The target is the gamma-butyrobetaine hydroxylase-like N-terminal domain-containing protein from Chloroflexota.

Target sequence: MSMTNKVRPTHVTADRERRVVIIQWSDGRECSYSFAGLRAVCPCVLCQGGHALMGRPADRLLLAKSQNDALNLDAATPVGSYAVQFAWNDGHDSGIYTWDYLYEAGL

Starting antibody Fv, with heavy (HC) and light (LC) chains each numbered sequentially: VH: QITLKESGPTLVKPTQTLTLTCTFSGFSLSNSDNKVSWIRQPPGKALEWLALIRYNDKVYNNPSLKSRLTVTKDTSKNQVVLTMTNMDPVDTATYYCARTGLSYTLDYWGQGTLVTVSS VL: DIQMTQSPSSLSTSVGDRVTITCRASQGVFFLLAWYQQKPGKAPKLLIYEVNKLDSGVASRFSGSGSGTDFTFTISSLQPEDVATYFCQQGPNQTITFGQGTKLEIK

Structure prediction before any mutation:
Amino acid sequence: MSMTNKVRPTHVTADRERRVVIIQWSDGRECSYSFAGLRAVCPCVLCQGGHALMGRPADRLLLAKSQNDALNLDAATPVGSYAVQFAWNDGHDSGIYTWDYLYEAGL
Amino acid sequence: QITLKESGPTLVKPTQTLTLTCTFSGFSLSNSDNKVSWIRQPPGKALEWLALIRYNDKVYNNPSLKSRLTVTKDTSKNQVVLTMTNMDPVDTATYYCARTGLSYTLDYWGQGTLVTVSS
Amino acid sequence: DIQMTQSPSSLSTSVGDRVTITCRASQGVFFLLAWYQQKPGKAPKLLIYEVNKLDSGVASRFSGSGSGTDFTFTISSLQPEDVATYFCQQGPNQTITFGQGTKLEIK
Repeated sequence: MSMTNKVRPTHVTADRERRVVIIQWSDGRECSYSFAGLRAVCPCVLCQGGHALMGRPADRLLLAKSQNDALNLDAATPVGSYAVQFAWNDGHDSGIYTWDYLYEAGL
Repeated sequence: QITLKESGPTLVKPTQTLTLTCTFSGFSLSNSDNKVSWIRQPPGKALEWLALIRYNDKVYNNPSLKSRLTVTKDTSKNQVVLTMTNMDPVDTATYYCARTGLSYTLDYWGQGTLVTVSS
Repeated sequence: DIQMTQSPSSLSTSVGDRVTITCRASQGVFFLLAWYQQKPGKAPKLLIYEVNKLDSGVASRFSGSGSGTDFTFTISSLQPEDVATYFCQQGPNQTITFGQGTKLEIK
């Protein structure tokens, strides 16, 4: 566990009408992440194109511009204290999004 | 109008295999938002989730019962089938099927069928 | 395995009273928390999903709140038809777990 002043989520929810995940952060910031954007920037090895491409920051343009009206969020599952796994209605559920990844993406 | 109904035997003997069929209407498992769960409730006791099946045949199981459960579906017939092996008197319960939507919400339930396990 | 602990296990109070039932998860569940009502001999009925969203046709006297591991279900003014057993339910980690139930009676 890091001893730094890392930002952590205080609240995670979904707004299905707006099709966004909403995260309230411990620094008081609130970020909205579209379902399509999150799916498009999925950090899993398949979506990134292999292990060598892992660990890069989210593509903020892809996050902001992606559209997919058929995509829905099935579930969100905590992964330890450091990440969340999103499950999508297209059957994709292998993405583990660290809080650092999501916080950086929402700036 | 969404409905679900459980069918199958109401009495089984210990060690036998239980097979229950959920027949539903008003929704389809071809829609990836929909799942069907099996849930049981022993008389006077809490609800226990058993398993669910998704549109793509992926099955999630209660870990404590995983080795005893098989769930399959026939999307064209709007049917989901639960098979539970090695039945024991402690498995006596009302068995429900339910539509499971987004956020694992169980928004439509069958009426349930009481299955008694007794010699 | 996430365990859900409801409190109290039973409650007897008067028509018009405010009713509060709590549910504690053994680990965080984000927004994947629902509340069900079950009357004797009947299947459960969904009342609240995603912590605080009322299912269609559910009376406004029912509400939910909470985050993290601690969640609350409230009936603002108890009515005779609210006599039932109430269950909380979570869905993270691709499993579903129910609380043990709270039996609500009228004095």

All structures and changes in binding described here are computed predictions, not measurements.

Trial 1 makes the edit HC Ser32Gly in CDR-H1, where the serine rests against target loop residue Asn89. With this edit, binding is predicted to strengthen. The glycine only grazes Asn89, so the contacts do not explain the gain, though a more flexible backbone may help the loop settle. The edit is kept, and this variant becomes the reference, the best design so far, on which the next edit is made.

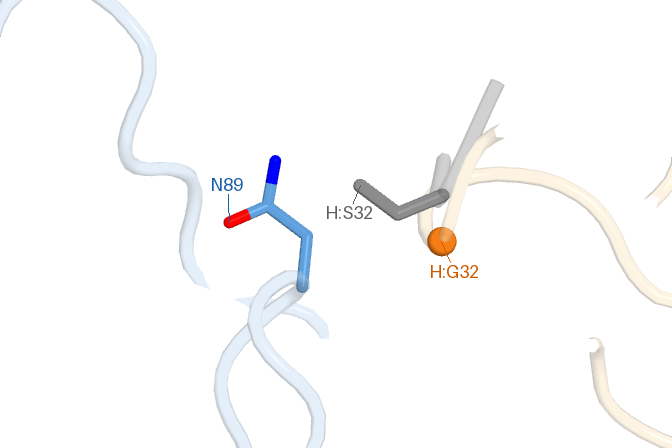
HC Ser32Gly beside target Asn89, with the old side chain in gray, the new residue in orange and the target in blue. Dashes in these pictures mark polar contacts in a single prediction; a bond that most other predictions lack is treated as absent in the text.

Trial 2 tests HC Tyr55Phe in CDR-H2. The tyrosine lies against target Asp90 and hydrogen-bonds to its backbone. The variant is expected to bind more strongly than the reference. Phenylalanine gives up the hydrogen bond but covers both Asp90 and Gly91, suggesting that the fit of the ring against this target loop is worth more than the hydroxyl. The edit is carried forward.

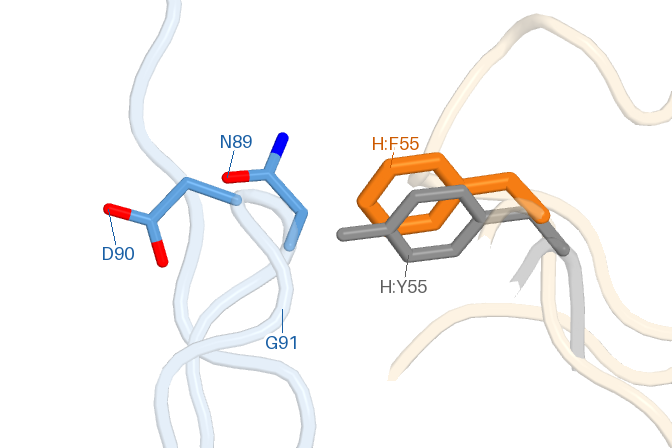
HC Tyr55Phe with target Asn89, Asp90 and Gly91.

Trial 3 introduces HC Leu102Gly in CDR-H3, where the leucine fits against target Arg16, Asn72 and Asp74. Applied to the reference, the edit strongly disfavors predicted binding. Glycine makes only glancing contact with target Arg16, Leu73 and Asp74. Removing the side chain probably leaves a gap against these residues and may also loosen the binder loop. Leucine stays.

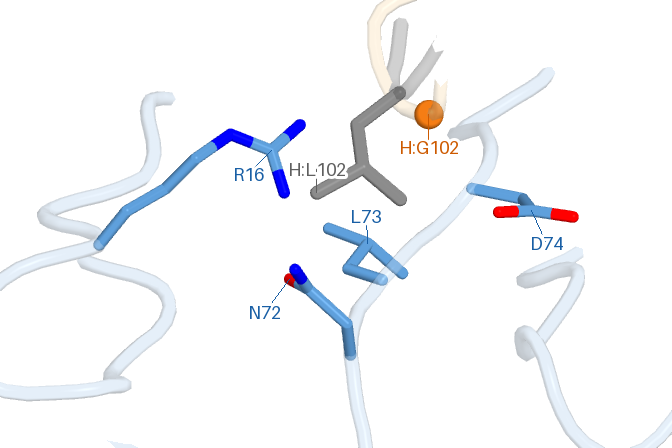
HC Leu102Gly with target Arg16, Asn72, Leu73 and Asp74.

Trial 4 turns to CDR-L3 with LC Pro92Ser. The proline only brushes Ala76 and Thr77 on a target strand. The binder bearing this edit is predicted to outperform the reference. The serine side chain hydrogen-bonds to the backbone of Ala76, and its own backbone bonds to Thr77. Elsewhere, LC Phe31 gains contact with target Leu73, and LC Gln94 forms a hydrogen bond to target Asp93. Proline has neither a hydroxyl nor a backbone NH, so serine is probably better able to satisfy the strand's polar groups. The edit joins the reference.

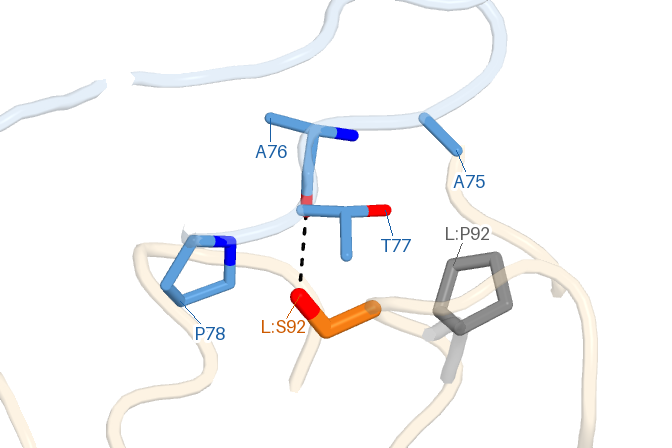
LC Pro92Ser with target Ala75, Ala76, Thr77 and Pro78.

Trial 5 makes LC Leu32Gly in CDR-L1, where the leucine covers target Ala75 and Ala76. Upon this edit, the complex is expected to form less readily. Glycine has no lasting contact with the target, and the hydrogen bonds from LC Lys53 to the target Ala14 backbone and from LC Gln94 to target Asp93 disappear. The small alanines likely need a sizable nonpolar partner to reach them. The edit is dropped.

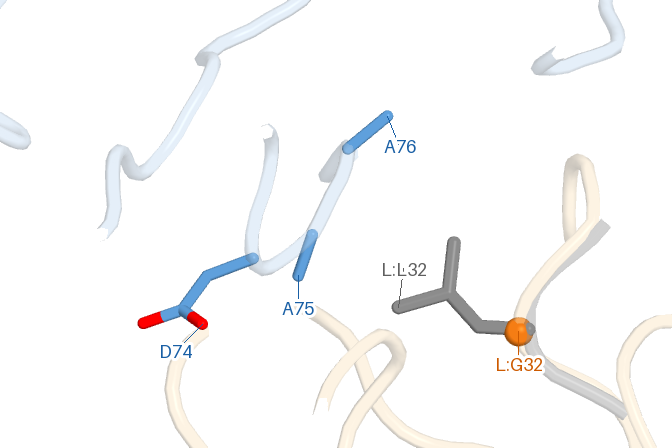
LC Leu32Gly with target Asp74, Ala75 and Ala76.

Trial 6 examines HC Tyr104Lys in CDR-H3. The tyrosine sits against target Asp74 and Ala75. The prediction is impaired binding. Although lysine could in principle pair with Asp74, it only skims that residue, and LC Gln94 loses its hydrogen bond to target Asp93. A broad ring seems more useful here than another positive charge, perhaps because HC Lys35 and HC Arg54 already engage Asp74. Tyrosine is retained.

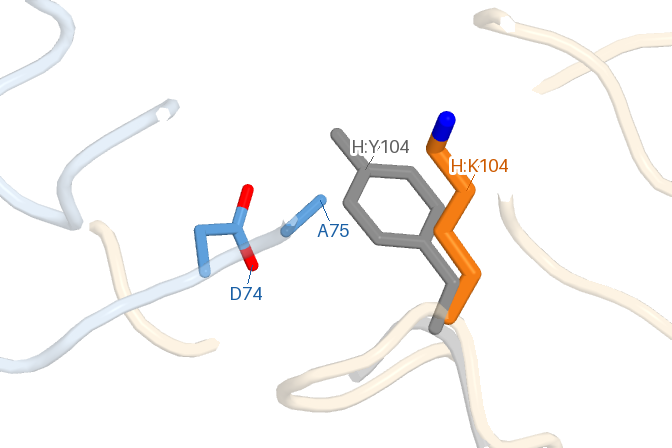
HC Tyr104Lys with target Asp74 and Ala75.

Trial 7 tests LC Ser92Trp, replacing the serine that hydrogen-bonds with target Ala76 and Thr77. When the edit is applied, predicted binding weakens sharply. Tryptophan leans on target Thr77 and Pro78 without making those bonds, and HC Tyr104 loses contact with target Asp74. The large ring apparently cannot replace close polar pairing with the strand and may displace its neighbors. The reference keeps serine.

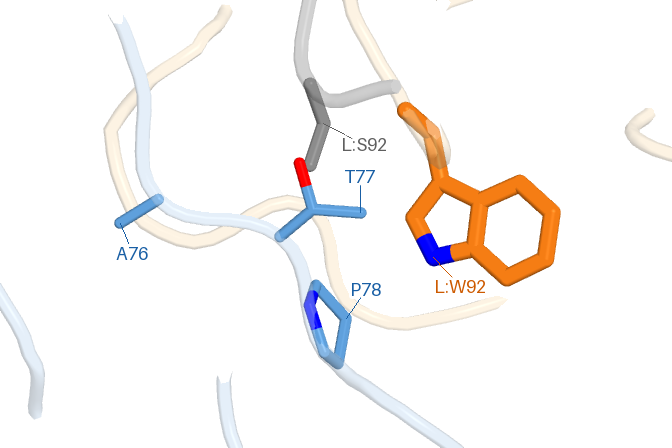
LC Ser92Trp with target Ala76, Thr77 and Pro78.

Trial 8 makes HC Leu102Thr. In the current reference, this leucine lies against target Arg16 and Asn72. The variant is expected to bind more weakly than the reference. Threonine comes near target Arg16, Asn72, Leu73 and Asp74 but fits closely against none. Shorter and more polar than leucine, it probably fills only part of the space that glycine leaves empty. The edit is set aside.

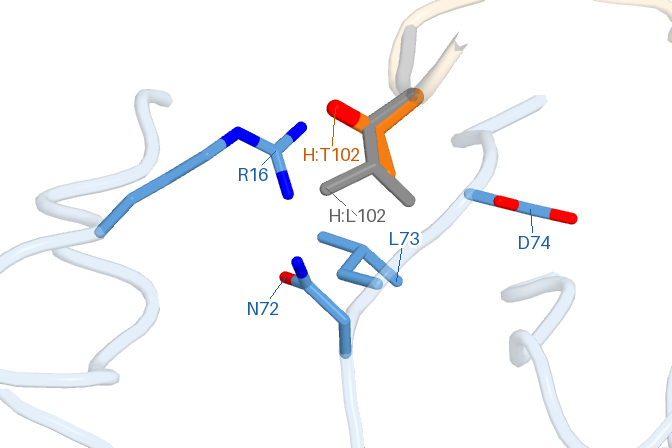
HC Leu102Thr with target Arg16, Asn72, Leu73 and Asp74.

Trial 9 introduces LC Gly91Pro in CDR-L3, where the glycine has only marginal contact with target Ala75. Applied to the reference, the edit heavily disfavors computed binding. Proline makes no stable target contact, LC Ser92 loses its bond to the target Ala76 backbone, and LC Phe31 parts from target Leu73. Proline's restricted backbone likely reshapes the loop, so a residue with little contact of its own can still matter by positioning others. Glycine stays.

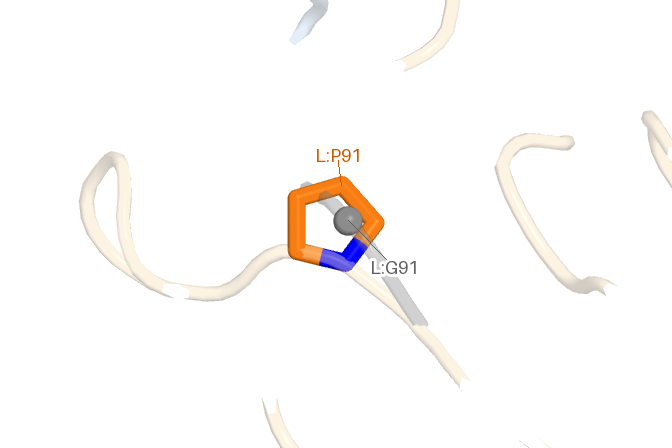
LC Gly91Pro, with no target residue near enough to be drawn.

Trial 10 examines LC Ser92Asp, again at the serine bonded to target Thr77 and the Ala76 backbone. The binder bearing this edit is predicted to underperform the reference. Aspartate merely grazes target Thr77 and Pro78. Packing is also lost between HC Tyr104 and target Asp74, LC Phe31 and target Leu73, and LC Leu32 and target Ala76. A carboxylate cannot donate a hydrogen bond as a hydroxyl does and is costly to bury, which may explain why polarity alone is insufficient. The edit is not kept.

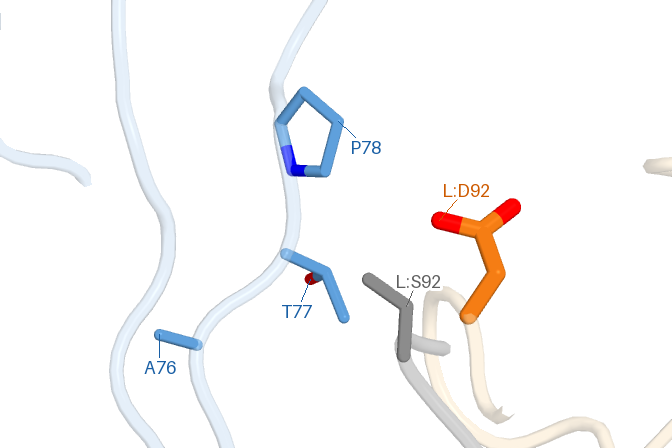
LC Ser92Asp with target Ala76, Thr77 and Pro78.

Trial 11 makes LC Phe31Gly in CDR-L1, where the ring rests on target Thr13, Ala14 and Leu73. Upon this edit, the complex is expected to form much less readily. The variant cannot be placed reliably on the target, so its contacts are unknown. The phenylalanine spans separate stretches of the target chain and plausibly serves as an anchor. It remains in the reference.

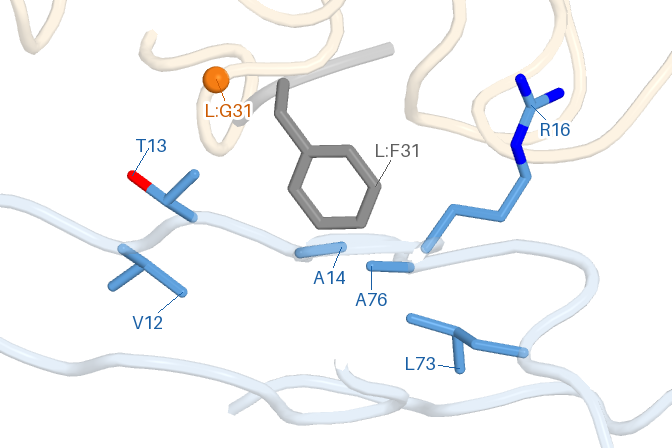
LC Phe31Gly with target residues including Thr13, Ala14 and Leu73.

Trial 12 tests HC Arg54Asn in CDR-H2. The arginine forms salt bridges with target Asp74 and Asp93 and a hydrogen bond to the backbone of target Trp88. The prediction is essentially unaltered binding. Asparagine scarcely reaches Asp74, but HC Gly32 gains a backbone-to-backbone hydrogen bond with target Asn89. That bond may offset the loss, and the aspartates have other partners in HC Lys35 and HC Lys58. With no clear gain, arginine is retained.

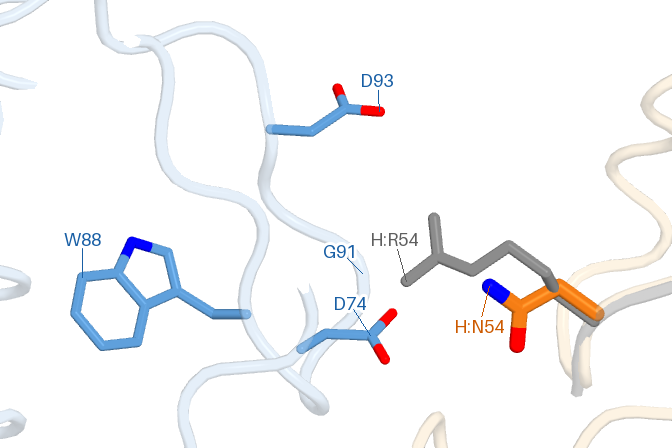
HC Arg54Asn with target Asp74, Trp88, Gly91 and Asp93.

Trial 13 introduces LC Gln94Val in CDR-L3, where the glutamine hydrogen-bonds to target loop residue Asp93. With this edit, binding is predicted to weaken. Valine makes no persistent contact with the target, probably because it lacks both the reach and the amide donor that suit glutamine to a carboxylate. The reference is unchanged.

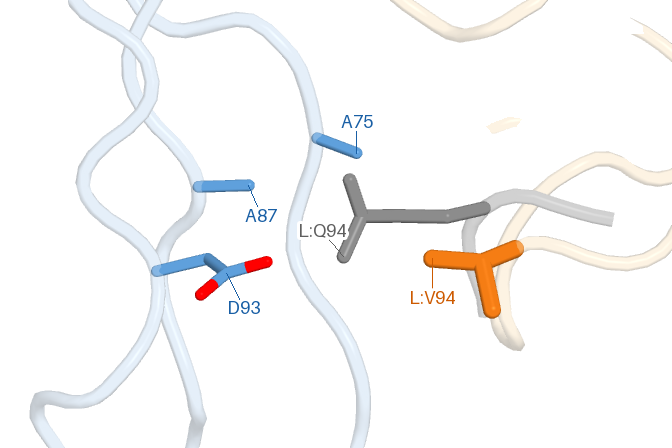
LC Gln94Val with target Ala75, Ala87 and Asp93.

Trial 14 makes HC Asn56Asp in CDR-H2, where the asparagine lightly touches target Gly91. The variant is expected to bind on par with the reference. Aspartate touches Gly91 just as lightly, while HC Arg54 trades its salt bridge with target Asp74 for a hydrogen bond to the Gly91 backbone. These changes may roughly cancel. The edit is not carried forward.

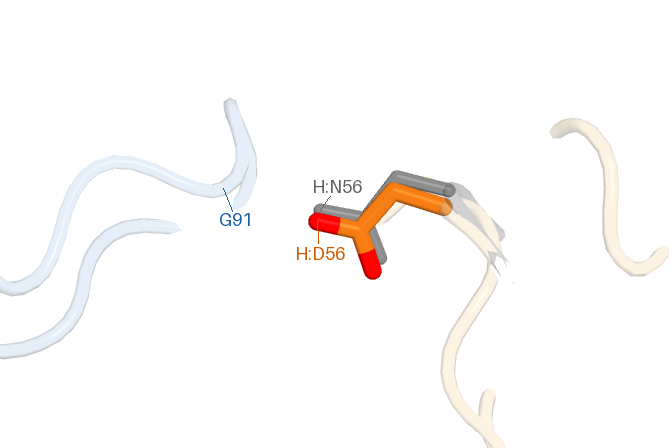
HC Asn56Asp with target Gly91.

Trial 15 examines LC Leu32Met, at the leucine that lies over target Ala75 and Ala76. Applied to the reference, the edit is about neutral for predicted binding. Methionine keeps close contact with Ala75 alone. Set beside the glycine result, this suggests that the position needs nonpolar bulk but tolerates some variation in shape. Leucine stays.

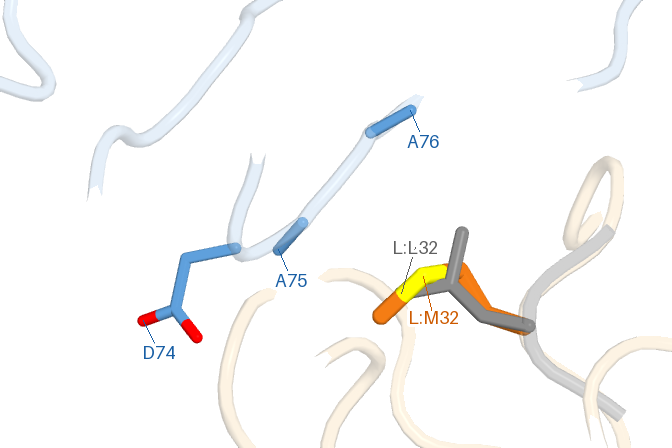
LC Leu32Met with target Asp74, Ala75 and Ala76.

Trial 16 tests HC Leu102Glu, replacing the leucine that fits against target Arg16 and Asn72. The binder bearing this edit is predicted to underperform the reference. Glutamate lies along Arg16, forms a salt bridge with it and hydrogen-bonds to Asn72, while LC Phe31 loses contact with target Leu73. The new polar bonds may not repay the cost of stripping water from a charged group. Together with glycine and threonine, this points to a preference for a large nonpolar side chain. The edit is dropped.

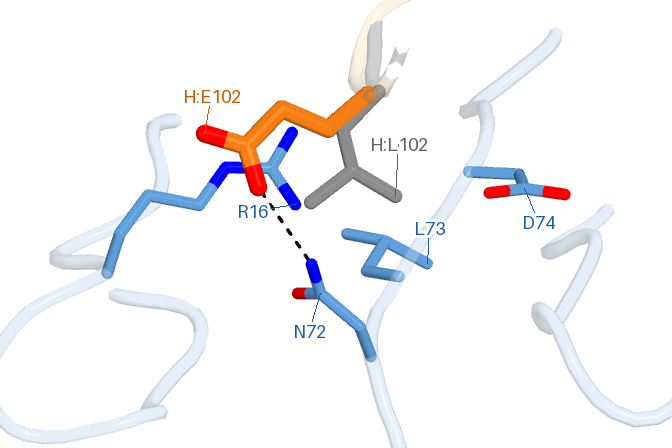
HC Leu102Glu with target Arg16, Asn72, Leu73 and Asp74.

Trial 17 makes LC Gly28Arg in CDR-L1, where the glycine just brushes target Pro78. Upon this edit, the complex is expected to form less readily. Arginine has similarly faint contact with Pro78. Meanwhile, LC Phe30 parts from target Thr77, HC Tyr104 parts from target Asp74, and LC Ser92 loses its bond to the target Ala76 backbone. Glycine may permit a loop shape that seats these residues well, and it is retained.

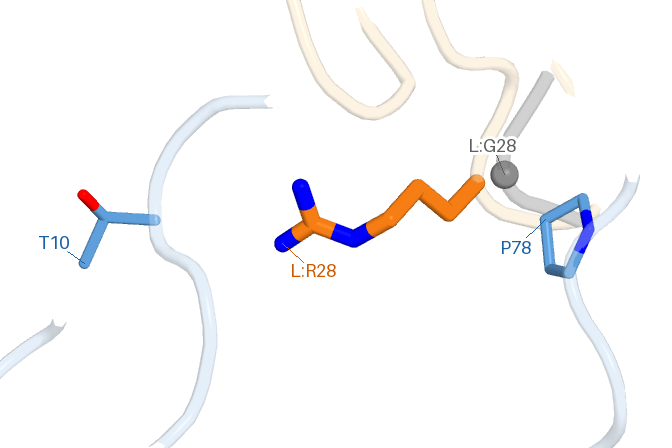
LC Gly28Arg with target Thr10 and Pro78.

The best design overall is the reference reached in trial 4, HC Ser32Gly + HC Tyr55Phe + LC Pro92Ser. Its predicted binding is far better than that of the starting design, and its interface is modelled with confidence.

Final sequence: VH: QITLKESGPTLVKPTQTLTLTCTFSGFSLSNGDNKVSWIRQPPGKALEWLALIRFNDKVYNNPSLKSRLTVTKDTSKNQVVLTMTNMDPVDTATYYCARTGLSYTLDYWGQGTLVTVSS VL: DIQMTQSPSSLSTSVGDRVTITCRASQGVFFLLAWYQQKPGKAPKLLIYEVNKLDSGVASRFSGSGSGTDFTFTISSLQPEDVATYFCQQGSNQTITFGQGTKLEIK

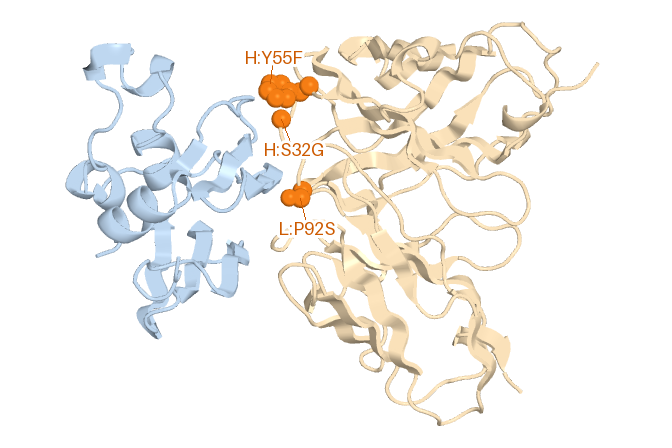
The whole final complex, with the target in pale blue, the binder in pale orange and the side chains that differ from the start as orange spheres.

The predictions favor a binder that combines nonpolar packing with close hydrogen bonding along the target strand from Asp74 to Pro78 and the surface beside it. Packing calls for aromatic rings at LC 31 and HC 104, leucine at HC 102, and leucine or methionine at LC 32. Hydrogen bonding calls for a small hydroxyl side chain at LC 92, facing the target backbone, and for glutamine at LC 94, reaching target Asp93. Beside the target loop from Asn89 to Gly91, glycine is favored over serine at HC 32 and phenylalanine over tyrosine at HC 55.

Other modelled contacts are not tested by any edit. LC Phe30 occupies a largely nonpolar patch that includes target Val12, Pro78, Val84 and Trp99, and HC Ser103 pairs with the backbone of target Asp74. HC Lys35, HC Lys58 and LC Glu50 complement the charges of target Asp74, Asp93 and Arg16, respectively.

HC 54 tolerates asparagine and HC 56 aspartate, without predicted benefit. The predictions disfavor stripping away the large packing side chains, placing charge at HC 102 or HC 104 even beside an opposite target charge, and putting a bulky or acidic residue at LC 92. They also favor keeping glycine at LC 28 and LC 91, where the replacements tried disturb contacts made by other residues.